Designing a minibinder for a pectinesterase inhibitor domain

Target, a pectinesterase inhibitor domain-containing protein from Cucurbitaceae: MKFFSAILLVLCLCMAPQRLDAAGAAQEEGLGMIQKMCAQTNYKDLCITSLTSDPNSFPADKMGLALVALRLASSNASDISESIKVMLNETSQNNEPTVQQALFDCLDEYLEASQQLDDSIAAIIAKAYGDVQEWVRVAVTNVRTCESSFPTKPSVLTPRNEEFIKLCDIALSITKIAETN

Starting binder, 93 residues: SDDDEAAKIRAEILNYILLLYSEFQLFLRKRQDAKDAEDAGDEEAADKYADEADDIYDKMIDIAEKLIELSKNNKTLQKYFPYILAYFYEEFG

Predicted structure:
């Protein structure tokens, strides 16, 4: 607190020059950077759609885009875990025992994946990029374990599992770009 | 349940972290706008942008205080919190 305030008082004089036409150019420049970064991912169209769905992406620098990407993946895992809870409640008397067990296992895997992605957000601001990569990879492994637990393929969760894994791949790609800059 | 409440607190922490980061980026932009206006001799615009930057700084302090309170029982966030603060310090330095 006091340390943060002292920094602001001491350092208010050092900034680079800025170009004219900033308001309109900033919106266009923000979309341009999103498109450029997403072109470096394995899922360009999903990356653009996902990042532009969050208005915080437009003013963001590369680190900010990585933060948004990680949060989108975490939110996706949380949404899927809520869907699994609904499935378990609605079908508890009607599912085969092996499918019911797979849904319980997947719920645990997604709750852990969401927490690991939340932790990765704190890690990336701390520039602990190795921790980010490790936690996102573990989150992906958890969801692949969920997929493997079903007796037949595709499972009821296969489309959601594929979506989640793609979002994690996007987040890792953007994180790597942010790290190298 | 306890798991649901912990998840809600965790989501709130992360929303505040993202908000702090985006307010910091806006703060830096307003400081640059104030400097550019000063260099152009437009004192009225320079004062306006400096006032806007001060308002954003006050919001950032409120967000940081909220984050400290929300994270007091989160061992993982406590691990990174000194480095998160150092990130903002380095960007000012």

The site is a largely helical face of the target. Its nonpolar residues include Leu67, Ile121, Ala122, Ile125 and Ala126, and its charged residues include Asp61, Arg71, Asp118, Asp119 and Asp131. The binder meets this face with helices 1 and 3. All structures and binding outcomes here come from computation, not measurement. Each variant carries mutations in the binder and is compared with the baseline, the best design so far, which is initially the starting binder.

1. Q: In helix 1, Ile17 packs against target Ile125, and Gln25 grazes target Asp61. Is it correct to say that mutating Ile17 to Val and Gln25 to Leu improves predicted binding? A: Incorrect; the variant is predicted to underperform and is dropped. It cannot be placed reliably on the target, so its contacts are unknown. Shortening a packing residue or putting a nonpolar group near an aspartate could each be costly, but this variant cannot separate them.

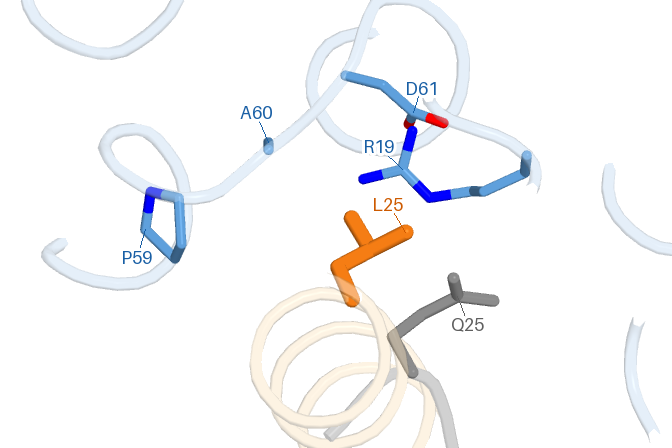
Gln25 to Leu near target Pro59, Ala60 and Asp61, with the old side chain gray, the new one orange and target residues blue. Dashes in these pictures mark polar contacts in a single prediction; only those that persist from model to model count as bonds in the text.

2. Q: Does Ile17 to Val alone, at the same contact with target Ile125, bring about stronger predicted binding? A: No, predicted binding weakens, and the baseline stays. Again, no dependable pose emerges. Valine is one carbon smaller and may leave the packing too loose in this particular binder. The previous loss therefore need not have come from Leu25.

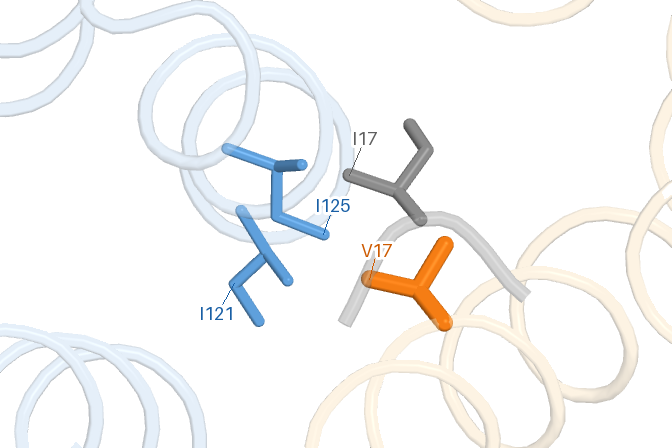
Ile17 to Val beside target Ile121 and Ile125.

3. Q: Ser22, in helix 1, has no consistent contact with the target. How would you describe the impact of Ser22 to Glu on predicted binding? A: Negligible, most likely, and the mutation is not kept. Glu22 finds no steady partner either, while the pose shifts and binder Tyr21 loses its packing on target Met63. A charge with nothing to pair with probably adds little.

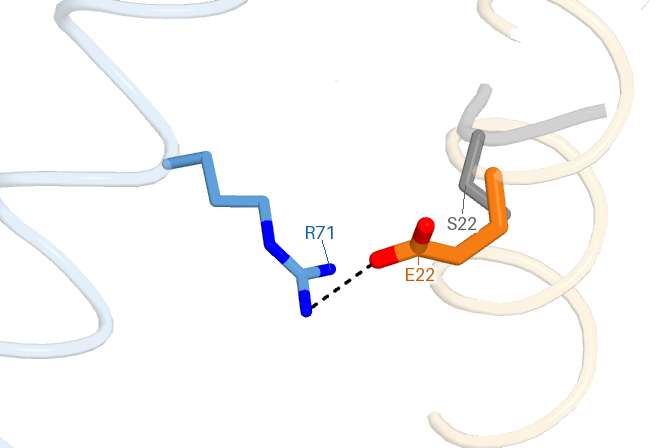
Ser22 to Glu near target Arg71, with the old binder overlaid on the new pose.

4. Q: Arg31, further along helix 1, also makes no lasting target contact. Is it correct to say that the Arg31 to Pro variant outperforms the baseline? A: Incorrect; predicted binding is about on par, so Arg31 stays. The binder takes a different pose, with Pro31 against target Leu20, outside the original site. Proline tends to disrupt helices, which might account for the rearrangement, but the new contact brings no evident advantage.

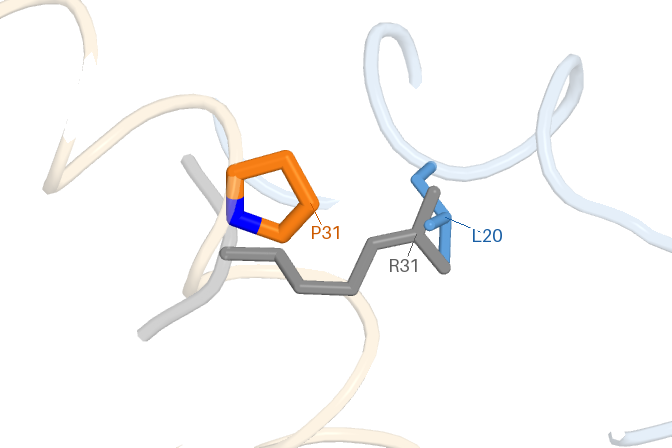
Arg31 to Pro near target Leu20, with the old binder overlaid on the new pose.

5. Q: Lys79, in helix 3, forms a salt bridge with target Asp131. Does Lys79 to Thr strengthen predicted binding? A: No, binding is expected to weaken, and Lys79 is retained. The variant's placement is uncertain. Threonine is short and uncharged, so it cannot supply the salt bridge, and it is also less suited to a helix. Either could explain the decline.

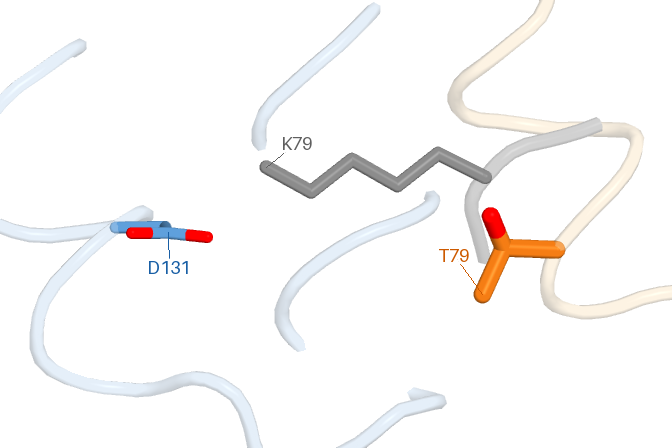
Lys79 to Thr near target Asp131, with the variant overlaid on the earlier design's pose.

6. Q: In helix 3, Leu77 brushes target Ala122, and Tyr83 brushes target Ala126. What impact do Leu77 to Gln and Tyr83 to Glu have together? A: A large positive one in the prediction, and this variant becomes the baseline. Gln77 lightly touches target Gln115, Asp118, Asp119 and Ala122, while Glu83 has no steady contact. The pose shifts: binder Ile17 gains packing on target Ile121, and binder Arg10 loses it on target Gln115. Glutamine may suit its polar neighbors better than leucine, though such light contacts hardly explain so large a gain, and the credit belongs to the pair.

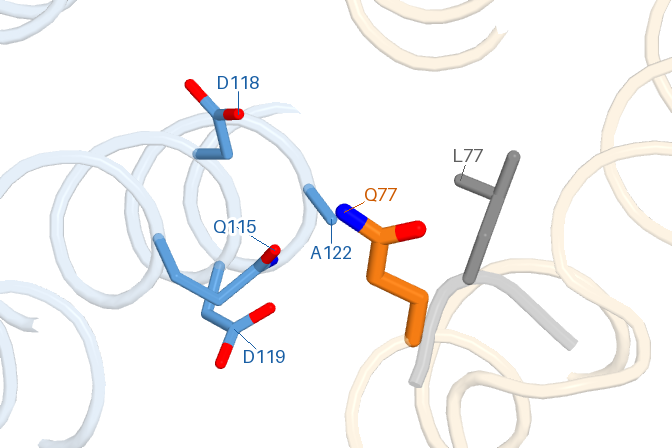
Leu77 to Gln among target Gln115, Asp118, Asp119 and Ala122.

7. Q: Gln77 sits at the fringe of those four target residues. Is it correct to say that Gln77 to Leu, with Glu83 left in place, outperforms the baseline? A: Incorrect; it is predicted to bind less well, so Gln77 stays. Leu77 packs on target Asp119, and binder Arg10 and Tyr80 gain packing on target Gln115 and Trp135, respectively. Added contact is not necessarily favorable: leucine may shield the aspartate from water without offering a hydrogen bond. This reversal shows that Gln77 contributes, but leaves the role of Glu83 open.

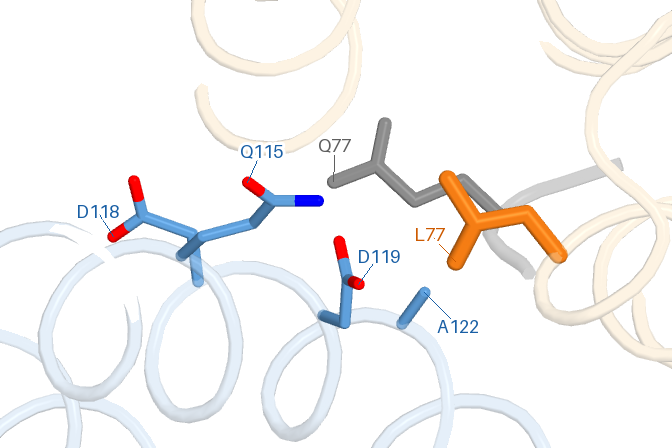
Gln77 to Leu among target Gln115, Asp118, Asp119 and Ala122.

8. Q: Arg10, in helix 1, hydrogen bonds to target Ser114 and forms a salt bridge with target Asp118. Thr76, in helix 3, packs on target Asp119 and Trp135. Do Arg10 to Glu and Thr76 to Gln bring about stronger predicted binding? A: No, it becomes far weaker, and both are discarded. No trustworthy pose is found. Glu10 would put a negative charge near target Asp118, and the longer Gln76 might fit poorly against the tryptophan. Neither mutation can be blamed alone.

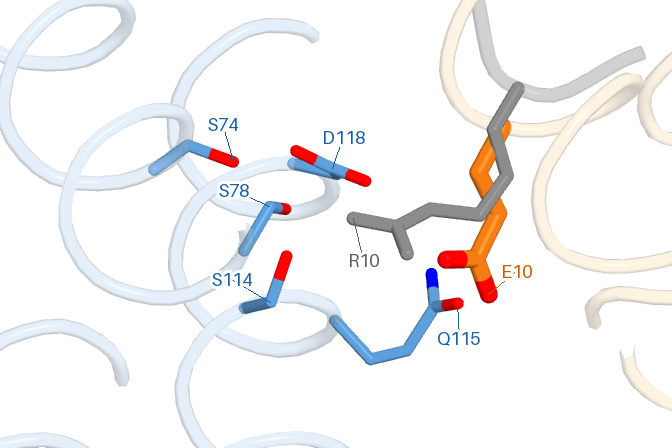
Arg10 to Glu near target Ser114, Gln115 and Asp118.

9. Q: In helix 1, Leu14 packs on target Asp118 and Ile121, and Ile17 on target Ile121 and Ile125. How would you describe the impact of Leu14 to His with Ile17 to Val? A: Positive, according to the prediction, and both enter the baseline. His14 hydrogen bonds to target Asp118 and packs on target Arg71. Val17 keeps both isoleucine contacts and adds target Leu67. Binder Arg10 gains a hydrogen bond to target Ser78, and binder Tyr80 trades packing on target Asp131 for Trp135. Binder Lys79 loses its salt bridge, which is apparently dispensable here. Histidine plausibly gives the aspartate a partner that leucine could not, but its effect is not isolated. Val17 was unfavorable in the starting binder, so its value may depend on its surroundings.

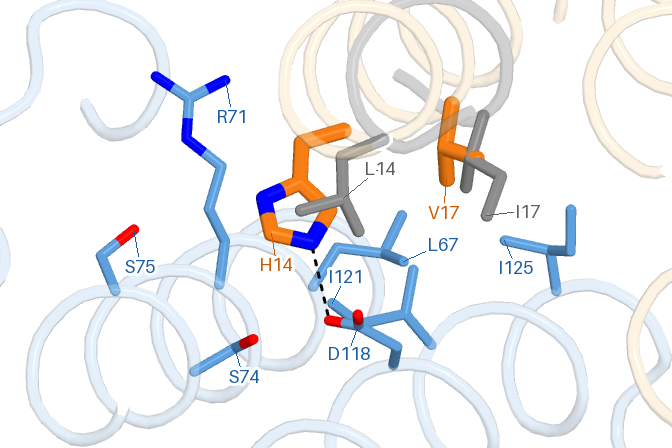
Leu14 to His and Ile17 to Val beside target Leu67, Arg71, Asp118, Ile121 and Ile125.

10. Q: In helix 1, Asn15 hydrogen bonds to target Arg71, and Val17 packs on target Leu67, Ile121 and Ile125. Is it correct to say that Asn15 to Tyr with Val17 to Ile outperforms the baseline? A: Incorrect; modelled binding is weaker, and neither is kept. Tyr15 has no stable contact, while Ile17 touches the same residues as valine. Binder Phe81 and Ile84 lose packing on target Ile125 and Ala126, respectively. The missing hydrogen bond or a looser helix 3 could be responsible.

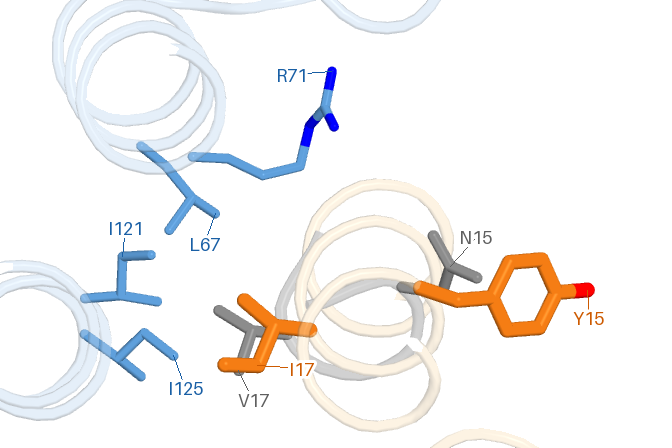
Asn15 to Tyr and Val17 to Ile beside target Leu67, Arg71, Ile121 and Ile125.

11. Q: Asn74, in a loop, lightly touches target Gln115 and Asp119. Tyr80, in helix 3, packs on target Ala122, Ala123, Ala126, Ala128 and Trp135 and hydrogen bonds to target Asp131. Do Asn74 to Leu and Tyr80 to Trp strengthen predicted binding? A: No, it falls sharply, and the baseline stands. Leu74 has no steady contact, and Trp80 packs only on target Asp119, Ala122 and Trp135, without the hydrogen bond. The pose shifts, adding a salt bridge from binder Asp3 to target Lys85 but costing binder Val17 and Thr76 some packing. Tryptophan may be too bulky here, although Leu74 could share the blame.

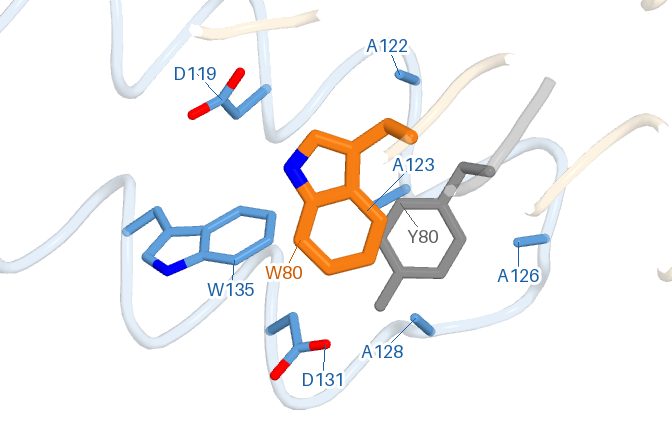
Tyr80 to Trp near target Asp119, Ala122, Asp131 and Trp135.

12. Q: Gln77 now just grazes target Asp118 and Ala122. How would you describe the impact of Gln77 to Val? A: Strongly negative in the prediction, so Gln77 remains. The variant has no convincing placement. Both leucine and valine fare worse than glutamine, suggesting a preference for polarity beside the target's aspartates. Valine's branching close to the backbone may also strain helix 3.

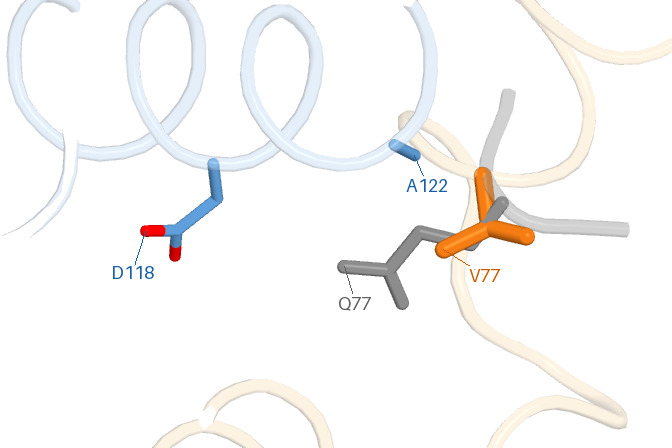
Gln77 to Val near target Asp118 and Ala122, with the variant overlaid on the earlier design's pose.

13. Q: Tyr80 spans the target's alanine patch, Trp135 and Asp131. Is it correct to say that the Tyr80 to Ala variant outperforms the baseline? A: Incorrect; it is predicted to bind far more weakly and is set aside. Ala80 reaches only target Ala122. The pose shifts, and although binder Thr76, Ile84 and Phe88 find new packing, binder Arg10 loses its salt bridge with target Asp118. This single mutation points to Tyr80 as an anchor, probably because its ring covers the shallow patch while its hydroxyl reaches the aspartate.

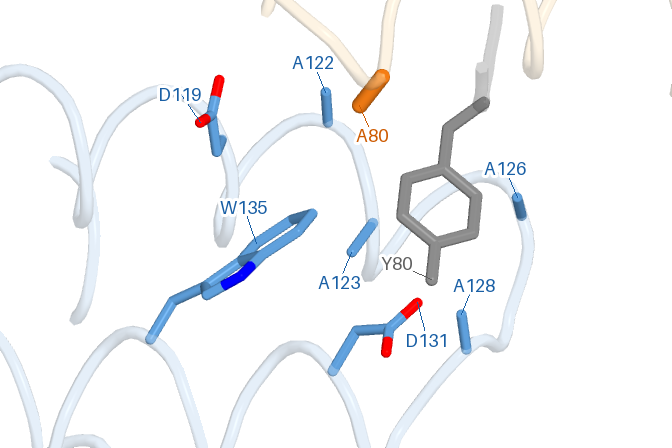
Tyr80 to Ala near target Ala122, Ala123, Ala126, Ala128, Asp131 and Trp135.

14. Q: Ile84, in helix 3, packs on target Ile125 and Ala126. Does Ile84 to Val bring about stronger predicted binding? A: Yes, and Val84 joins the baseline. It retains both contacts. Binder Asn74 gains a hydrogen bond to target Asp119, while binder Val17 loses touch with target Leu67. The smaller side chain may let helix 3 settle more comfortably.

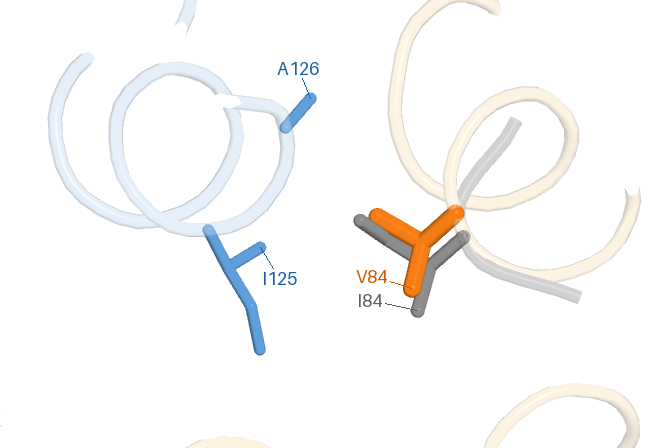
Ile84 to Val against target Ile125 and Ala126.

15. Q: Ser22 still lacks a steady target partner. What is the impact of Ser22 to Leu? A: Positive, as modelled, and Leu22 is carried forward. It only skims target Asn56. Binder His14 swaps packing on target Arg71 for a backbone hydrogen bond with it and adds packing on target Ile121. Binder Val17 regains target Leu67 as binder Leu18 loses it, and binder Asn15 loses its hydrogen bond. These exchanges do not clearly explain the gain. Leucine may steady helix 1 while offering a nonpolar surface that serine and glutamate lack.

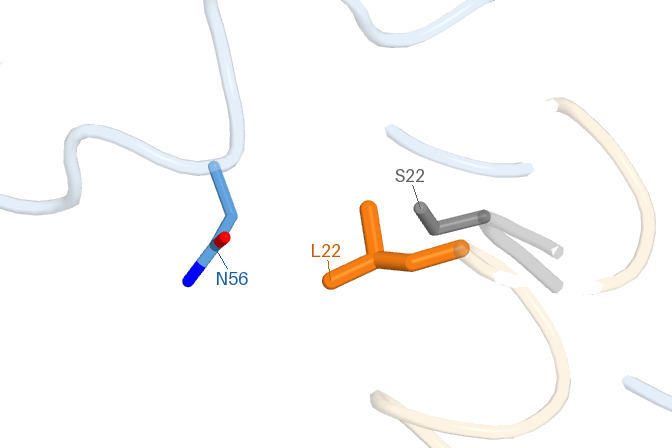
Ser22 to Leu near target Asn56.

16. Q: Val84 rests on target Ile125 and Ala126. Is it correct to say that Val84 to Ile outperforms the baseline? A: Incorrect; predicted binding declines, and Val84 stays. Ile84 touches the same two residues. Binder Asn15, Leu18 and Leu22 gain contacts with target Arg71, Leu67 and Asn56, respectively, but binder Tyr21 loses its hydrogen bond to the backbone of target Asp61. Valine is favored in both comparisons, suggesting that space here is tight.

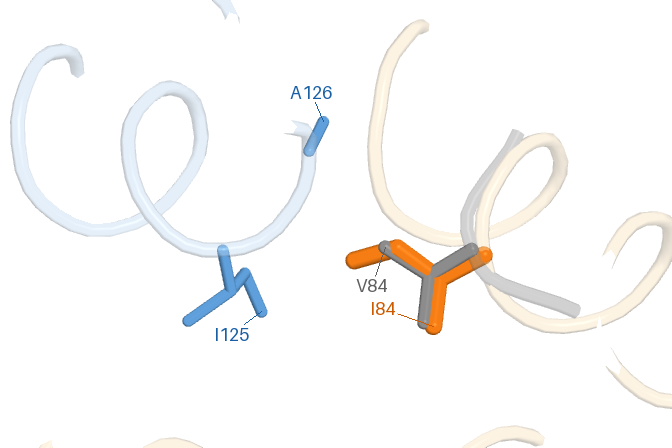
Val84 to Ile against target Ile125 and Ala126.

The best design overall is variant 15: SDDDEAAKIRAEIHNYVLLLYLEFQLFLRKRQDAKDAEDAGDEEAADKYADEADDIYDKMIDIAEKLIELSKNNKTQQKYFPEVLAYFYEEFG

It carries Leu14 to His, Ile17 to Val, Ser22 to Leu, Leu77 to Gln, Tyr83 to Glu and Ile84 to Val. It is predicted to bind far better than the starting binder, and its interface is modelled with confidence.

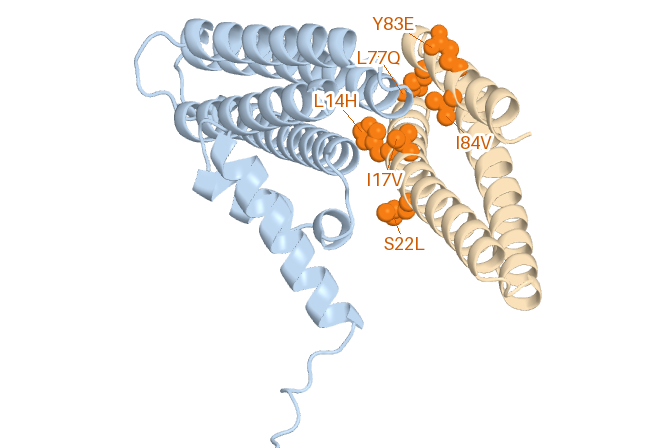
The whole final complex, with the target pale blue, the binder pale orange and side chains that differ from the start as orange spheres.

For this target, the predictions favor compact nonpolar packing bordered by polar partners for the aspartates. On binder helix 3, Tyr80 covers the target's alanine patch and hydrogen bonds to target Asp131, Phe81 and Val84 pack on target Ile125, and Thr76 rests on target Trp135. Position 77 favors polar glutamine, and nearby Asn74 hydrogen bonds to target Asp119. On binder helix 1, positively charged Arg10 and hydrogen-bonding His14 engage target Asp118, while Val17 meets target Leu67, Ile121 and Ile125, though none of these three binder residues is shown to help on its own. Binder Leu18 packs on target Arg71, binder Tyr21 pairs ring packing with hydrogen bonds to target Asp61, and leucine is favored at position 22.

The predictions argue against alanine at binder position 80, leucine or valine at 77, isoleucine at 84 and, in the starting binder, threonine at 79. Glu10, Tyr15, Leu25, Leu74, Gln76 and Trp80 also warrant caution, although each is tested only alongside another mutation.